# Strand pairing between a minibinder and an erythromycin esterase family protein

The target was an erythromycin esterase family protein from Streptomyces, possibly a single domain of it. Its site was a largely hydrophobic stretch of beta strands bordered by helices and loops. The binder was a 64-residue minibinder. All structures here were predicted, and every binding outcome was computed from their interfaces, with none measured.

Target sequence: MAASPAPGRETPPVIRPGQRLDGLAELERTLADGVSRWQQLTGDKVVYWGGMAHTAVGAPRTVSPSDPLESHRNMGGYLRARLGLDYRSVGLTMAHGSIGQPLTAPRPDFVDSLLHAAAGNRAGYFLDLGTSQPEPIRRLLNAPTRTRLIGPFYDPRDDAAYHMSGGSLASWFDVVVHTQEVTPYRPLP

Starting binder: MDVEIYVEDGKLIIEINGIRLEFDLEDFVLLALSSSVNIDSESRIYRVSDKDHSVSVINEPFFF

Here is the predicted structure of the unmutated complex.
Amino acid sequence: MAASPAPGRETPPVIRPGQRLDGLAELERTLADGVSRWQQLTGDKVVYWGGMAHTAVGAPRTVSPSDPLESHRNMGGYLRARLGLDYRSVGLTMAHGSIGQPLTAPRPDFVDSLLHAAAGNRAGYFLDLGTSQPEPIRRLLNAPTRTRLIGPFYDPRDDAAYHMSGGSLASWFDVVVHTQEVTPYRPLP
Amino acid sequence: MDVEIYVEDGKLIIEINGIRLEFDLEDFVLLALSSSVNIDSESRIYRVSDKDHSVSVINEPFFF
């Protein structure tokens, strides 16, 4: 189903099971339009919980695996362009554990590995990426990198194949919360 | 993973595994909270509020 300006309160902005999603660029625009329409209709402040490939800010990012290569503006890119700093993005990363599938320590070339190494004895921590960081750390947080994407088609036997790239941790998020050991999420209300 | 989202005294409070984030509701229109994986939810959209504020929480539907 193409999500156009026509769907409103009568039709939830839902992608049904089995719906083809070949056009990730089309999906991203659809998500941004739906969230914007909901905010405009209700006048509410909005909290959107979703995958970081959708919520990250910055230049068009790339989702792996894809064929053809899927580098395009994402939902967060559209929303930041529309809202400026009234759109905020919080990234949630994790090092290892289980979230319905096994999750082993991240590869060294993923920023997840940096966040894992930086934790020391902490079970988790957050970073406000709007504050000044020491130059060695600031350089690493701004370096082009990869971060894990654990979607419905994720295969743990090929963990490294599933990632977002085309940006840096500091360009994607205003805040990052990192958890060393993850367990399955409890359902939200 | 334990996640709680609520409004208290004009602030959006997000607690993730004991880590507490606070955002003044006057400082944003839309806040996205994201992980490398989707989170199951019983409700796609629900509201949290205090006496002066109403916030929609939208859970991304499961897709692809």

In the starting model, the binder's central strand, around residues 30 to 35, ran between target segments 46 to 50 and 86 to 92, forming backbone hydrogen bonds with both. Binder residues 54 to 60 paired along the other side of the first segment, while binder I16, I19 and L21 covered a patch around target F126 and V177. Each mutant was compared with the parent sequence, meaning the best design up to that point.

## The outer strands and loops

The first mutant combined Y to M at position 46 with V to L at position 57, and predicted binding was essentially unchanged. Binder residue 46 only grazed the target's C-terminal end in either form, and leucine at 57 rested on target V47 as valine had. The parent sequence was kept.

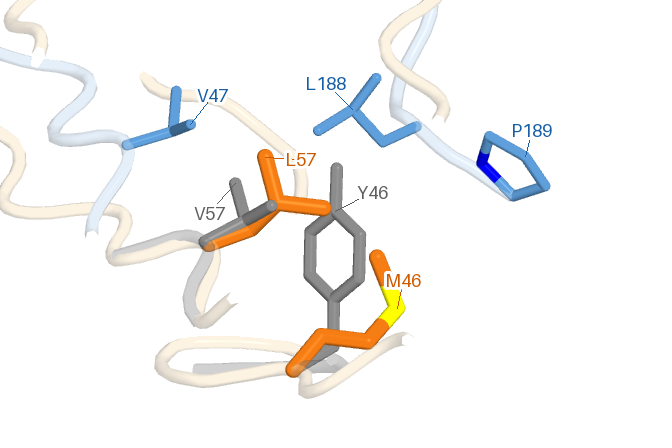
Y to M at 46 and V to L at 57 near target V47, L188 and P189, with old side chains gray, new ones orange and target residues blue. Only one of the repeated predictions is pictured each time, with dashes for its possible hydrogen bonds; only those that persist from model to model count as bonds in the text.

Changing F to W at position 63 was also computed to be neutral, and was not adopted. In the binder's tail, the larger ring kept contact with target L27 and H54 but lost I15, suggesting that either aromatic residue would serve.

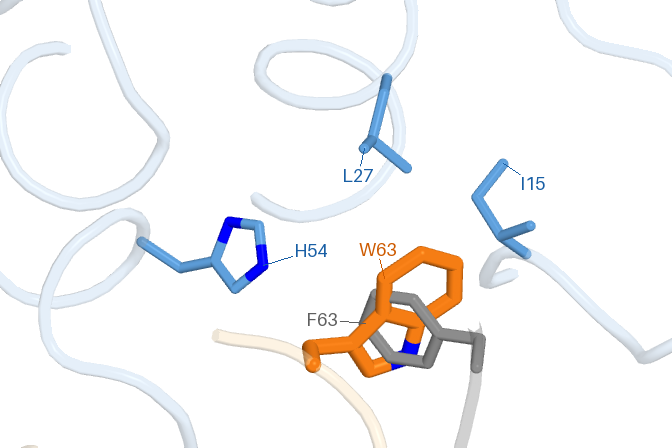
F to W at 63 with target I15, L27 and H54, the old binder overlaid on the new pose.

L to Y at position 25 was predicted to impair binding severely. This loop leucine had packed against target K45 and hydrogen-bonded to it through its own backbone. The mutant could not be placed reliably on the target, so the cause remained uncertain, though the loop may have accommodated a bulky ring poorly.

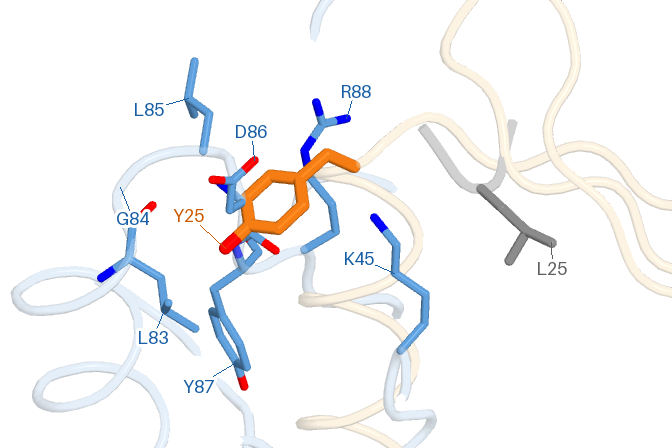
L to Y at 25, overlaid on the parent pose near target K45, D86 and R88.

With R to Y at position 44, the predicted effect was positive. Arginine, on an outer binder strand, had touched target P13. Tyrosine instead packed against target R9 and L188 and hydrogen-bonded to the L188 backbone, while binder I45 gained a backbone bond to target E10. A neutral ring plausibly suited the neighborhood of target R9 better than another positive charge. This mutant became the parent sequence.

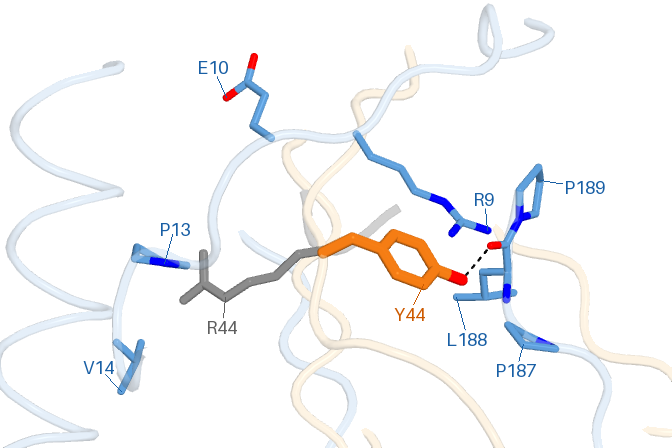
R to Y at 44 among target R9, P13 and L188.

## The central strand and its surroundings

S to N at position 34 made a far poorer predicted binder. Serine had sat on the central strand against target M52 and G91, hydrogen-bonding with the backbones of V90 and L92. No dependable binding arrangement emerged for the mutant, but the serine's close surroundings suggested little room for a longer side chain.

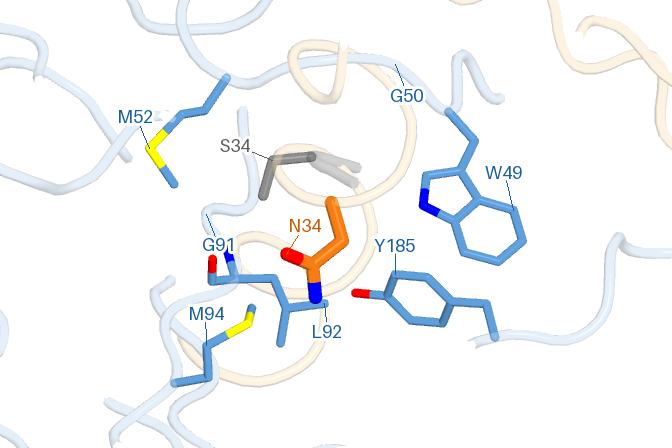
S to N at 34, overlaid on the parent pose near target M52, G91 and L92.

Next door, L to T at position 33 was computed to be strongly unfavorable. Threonine preserved the backbone bonds to target Y48 and G50 and still touched W49 and V90, although the binder shifted. The same partners were thus not enough: a shorter, partly polar side chain probably filled this hydrophobic space less well. Leucine stayed.

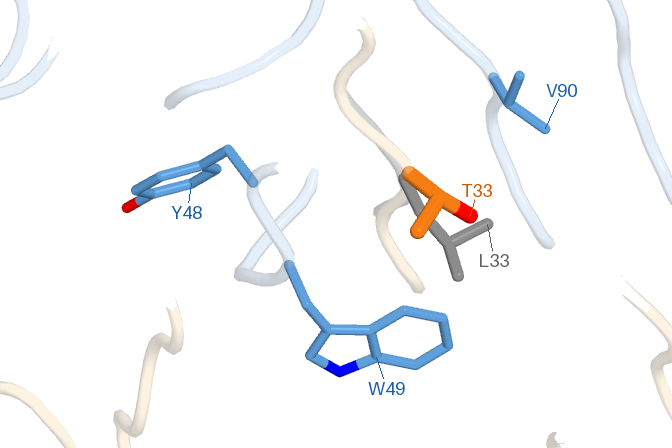
L to T at 33 beside target Y48, W49 and V90.

Pairing Y to F at position 6 with F to Y at position 23 left predicted binding about level. Binder residue 6 made no lasting target contact in either form. At 23, packing on target V90 and V175 loosened to a glancing touch, and the binder moved, gaining some contacts and losing others. Neither change was retained.

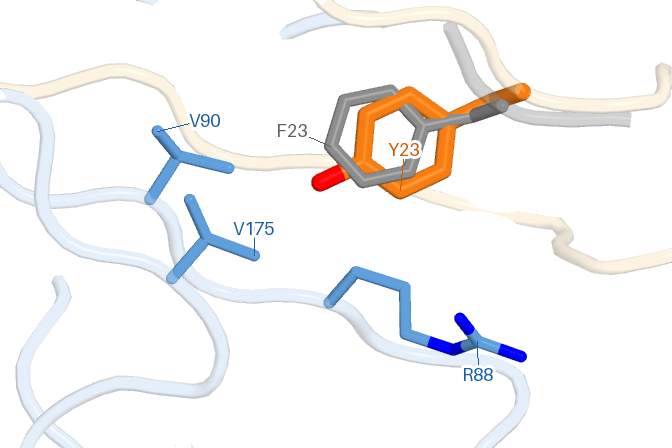
F to Y at 23 near target R88, V90 and V175.

The predicted effect of L to Y at position 31 together with Y to W at position 46 was sharply negative. Tyrosine kept the leucine's backbone bonds to target V46 and Y48 and its packing on R88 and V90, while binder residue 46 traded target P5 for P7 and L188. Binder L21 and F23 both lost target V175. The ring at 31 may have crowded them, but the two changes could not be separated.

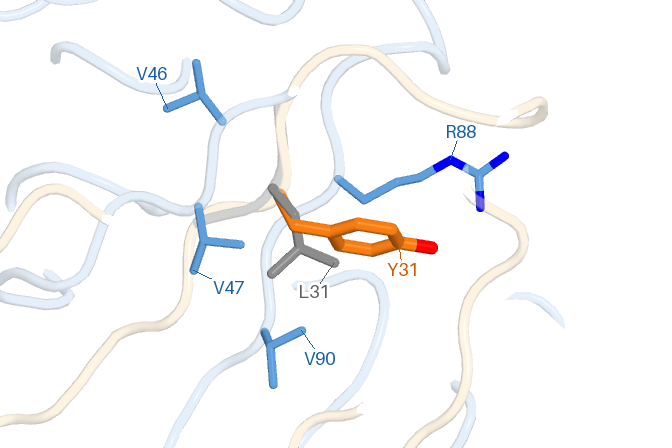
L to Y at 31 with target V46, V47, R88 and V90.

Y to F at position 44 made no appreciable difference to predicted binding. Phenylalanine still packed on target R9 but lost both the contact and the hydrogen bond with L188. This implied that the earlier gain owed more to the ring, or to removing arginine, than to the hydroxyl. Tyrosine remained in the parent sequence.

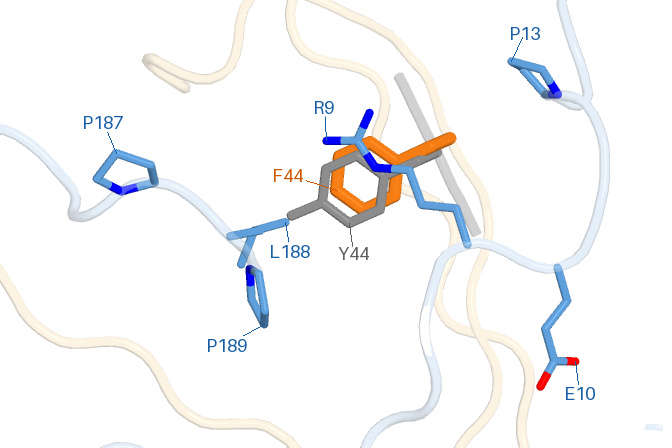
Y to F at 44 near target R9 and L188.

A mutant with S to Q at position 34 and V to I at position 57 was a much poorer predicted binder. Glutamine held none of the serine's target contacts steadily, and isoleucine only brushed target V47. Packing on the target's F126, V175 and V177 patch also thinned. Given the asparagine result, position 34 was the likelier cause, though it was not isolated here.

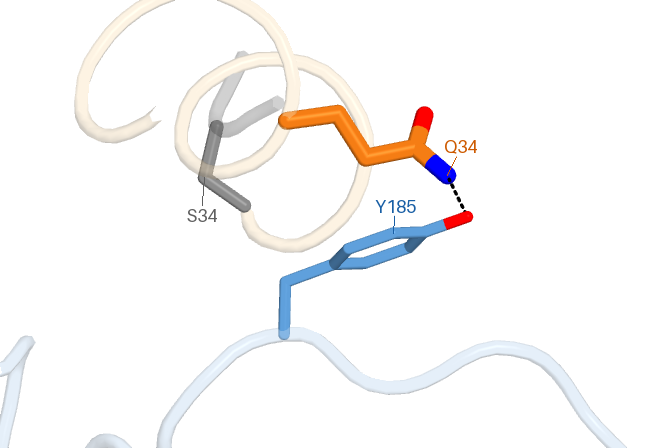
S to Q at 34 with target Y185, the old binder overlaid on the new pose.

## The flanks of the paired strands

V to F at position 55 was predicted to impair binding. On the binder's last strand, phenylalanine kept the valine's contact with target K45 and also reached target M1. The contacts did not explain the decline, although valine generally favors strand geometry. It was kept.

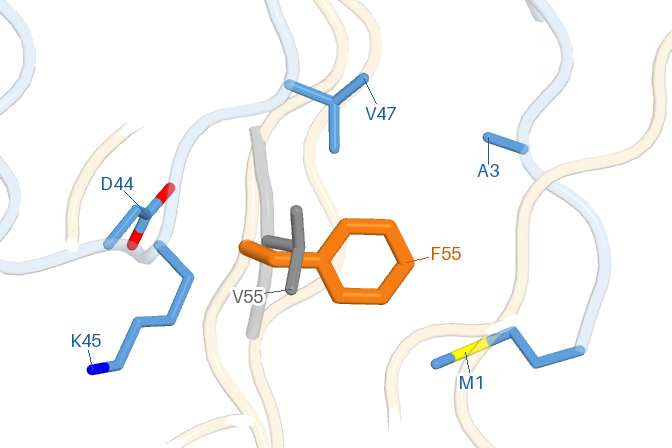
V to F at 55 near target M1, K45 and V47.

For L to W at position 25, the predicted effect was strongly negative. The residue left target K45 for a different surface, packing on A123 through F126 and T179 and hydrogen-bonding to the H178 backbone. Binder F23, L31 and S34 each lost packing. As with tyrosine, a large ring here seemed incompatible with the original arrangement, whatever new contacts it made.

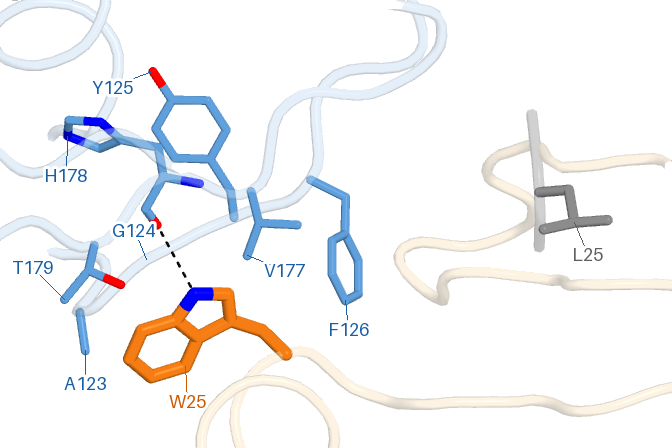
L to W at 25 with target Y125, F126 and H178, the old binder overlaid on the new pose.

Combining L to F at position 21 with N to R at position 38 was computed to be unfavorable. Phenylalanine stayed on target F126 and V177 but exchanged V175 for V90. In the loop after the central strand, asparagine had only skimmed the target, whereas arginine touched target G50 and formed a backbone bond with I150. Neither change could be blamed alone, and both were dropped.

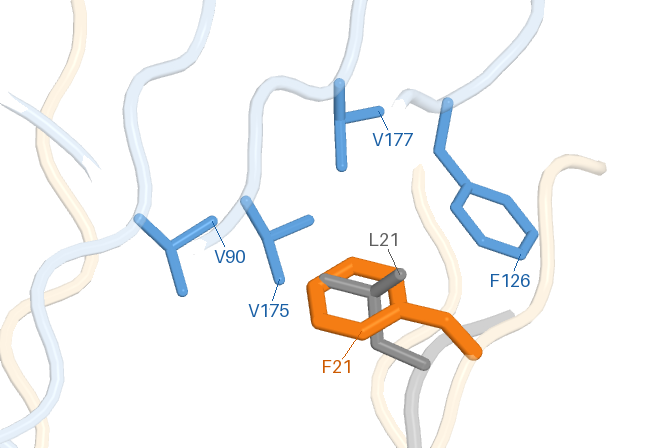
L to F at 21 against target V90, F126, V175 and V177.

V to I at position 29 with N to S at position 38 gave a far poorer predicted binder. Valine had led into the central strand, packing on target Q39 and D86 and making backbone bonds with V46 and D86, while asparagine had contributed little contact. The mutant's placement was too uncertain to show which change was responsible.

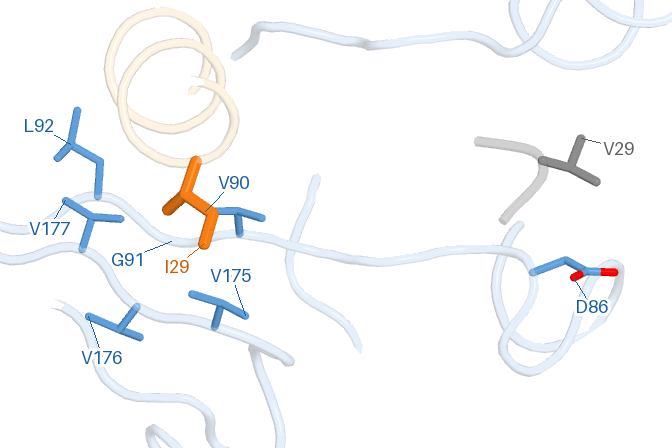
V to I at 29, overlaid on the parent pose with target D86, V90 and V175 drawn.

## Along the central strand and the helical face

L to I at position 30 together with E to D at position 60 was predicted to improve binding. Isoleucine kept the backbone bonds to target D86 and R88 and the packing on V35 and Y87, exchanging V46 and L79 for L83. Aspartate retained the glutamate's packing on target Y48 and backbone bond to W49, and added a hydrogen bond to Y48. Isoleucine's preference for strands and the shorter acid's placement could each have helped. Both changes passed into the new parent sequence.

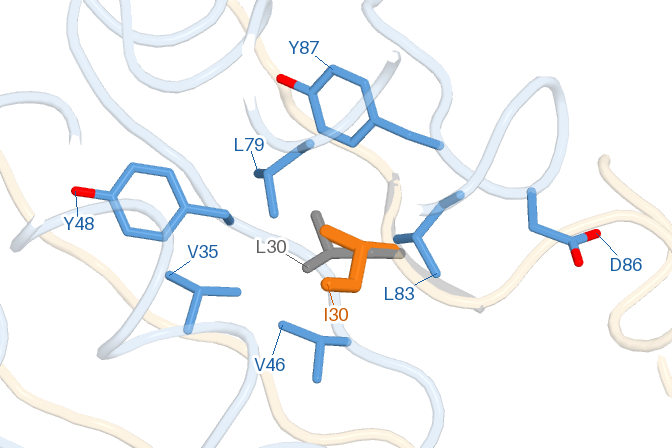
L to I at 30 among target V35, L79, L83 and Y87.

The next mutant, L to V at position 31 with F to L at position 62, was a poorer predicted binder. Valine kept its backbone bonds but no longer reached target V90, and leucine at 62 lost the phenylalanine's packing on target L31 and H54. The binder shifted, and its D2 lost a salt bridge to target R186. Either smaller side chain might have left a hydrophobic surface underfilled.

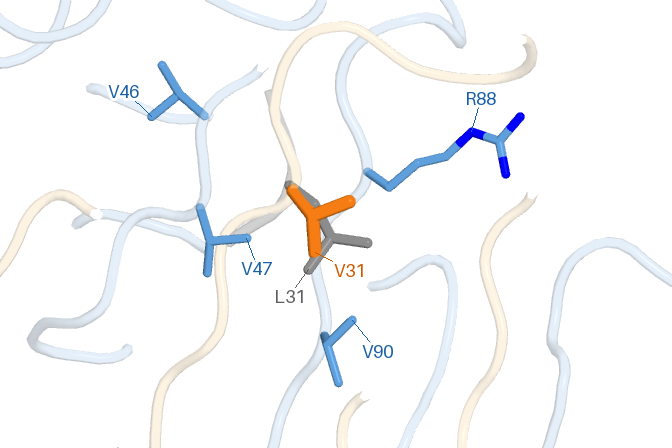
L to V at 31 with target V46, V47, R88 and V90.

When S to N at position 34 was combined with F to L at position 62, the predicted effect was negative. In this parent sequence, serine hydrogen-bonded to target T55 and S89. Asparagine did find a place this time, bonding to the backbones of target M52 and L92, but gave up both of those serine bonds. Leucine at 62 again left target L31 and H54, only grazing P152. Either change could have contributed, and neither was kept.

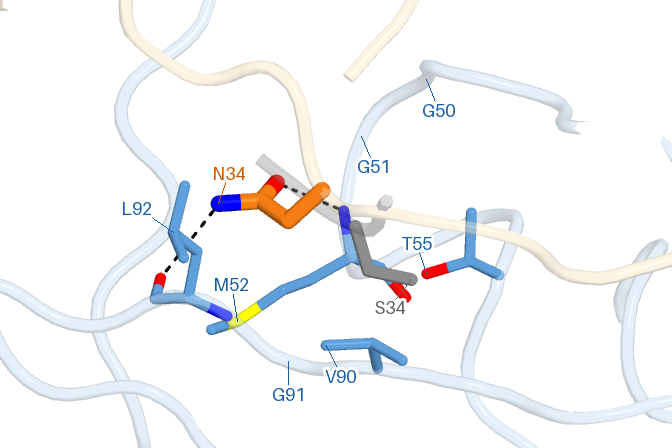
S to N at 34 near target M52, T55, V90 and L92.

N to L at position 38 was computed to be unfavorable. Asparagine in this parent sequence packed on target G151 and P152 and made a backbone bond with I150. Leucine preserved only the bond, and binder Y44 also lost contacts with the target's C-terminal end. Asparagine's ease in adopting turn conformations may have suited this loop.

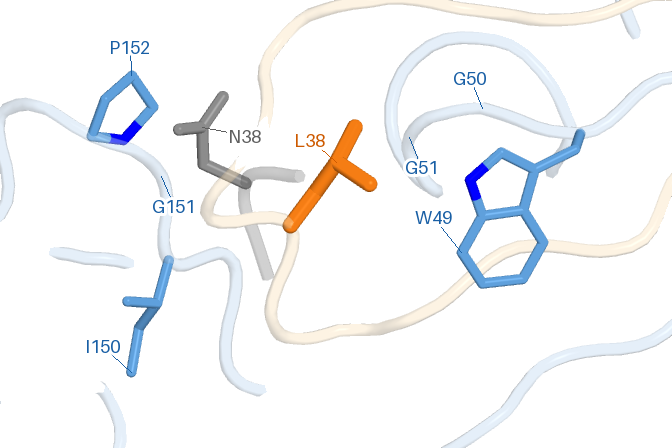
N to L at 38 beside target I150, G151 and P152.

## What the site asked of a binder

The best design carried R to Y at position 44, L to I at position 30 and E to D at position 60. It was a far better predicted binder than the starting design, with a confidently modelled interface.

Final binder: MDVEIYVEDGKLIIEINGIRLEFDLEDFVILALSSSVNIDSESYIYRVSDKDHSVSVINDPFFF

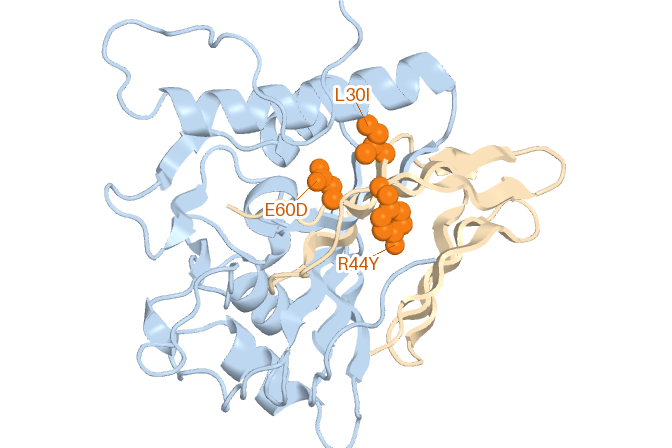
The final complex, with the target pale blue, the binder pale orange and side chains differing from the start as orange spheres.

The predictions favored a binder that completed the target's sheet, with backbone pairing through binder residues 29 to 35 and 54 to 60. The central strand did best with aliphatic side chains, V29, I30, L31 and L33, followed by a small serine at 34. Around it, the favored binder had I19 and L21 on the hydrophobic patch at target F126 and V177, leucine at 25, asparagine at 38, valine at 55 and an aromatic ring at 44. Aspartate at 60, facing target Y48, was favored in company with I30, and both mutants lacking F62 were poorer predicted binders.

The changes to avoid, according to these predictions, were large rings at 25 or 55, threonine at 33, longer amides at 34 and leucine at 38. Resizing residue 31 was also suspect, though tested only in pairs. Added contacts were often no sign of better predicted binding, and fit along the paired strands appeared to matter more.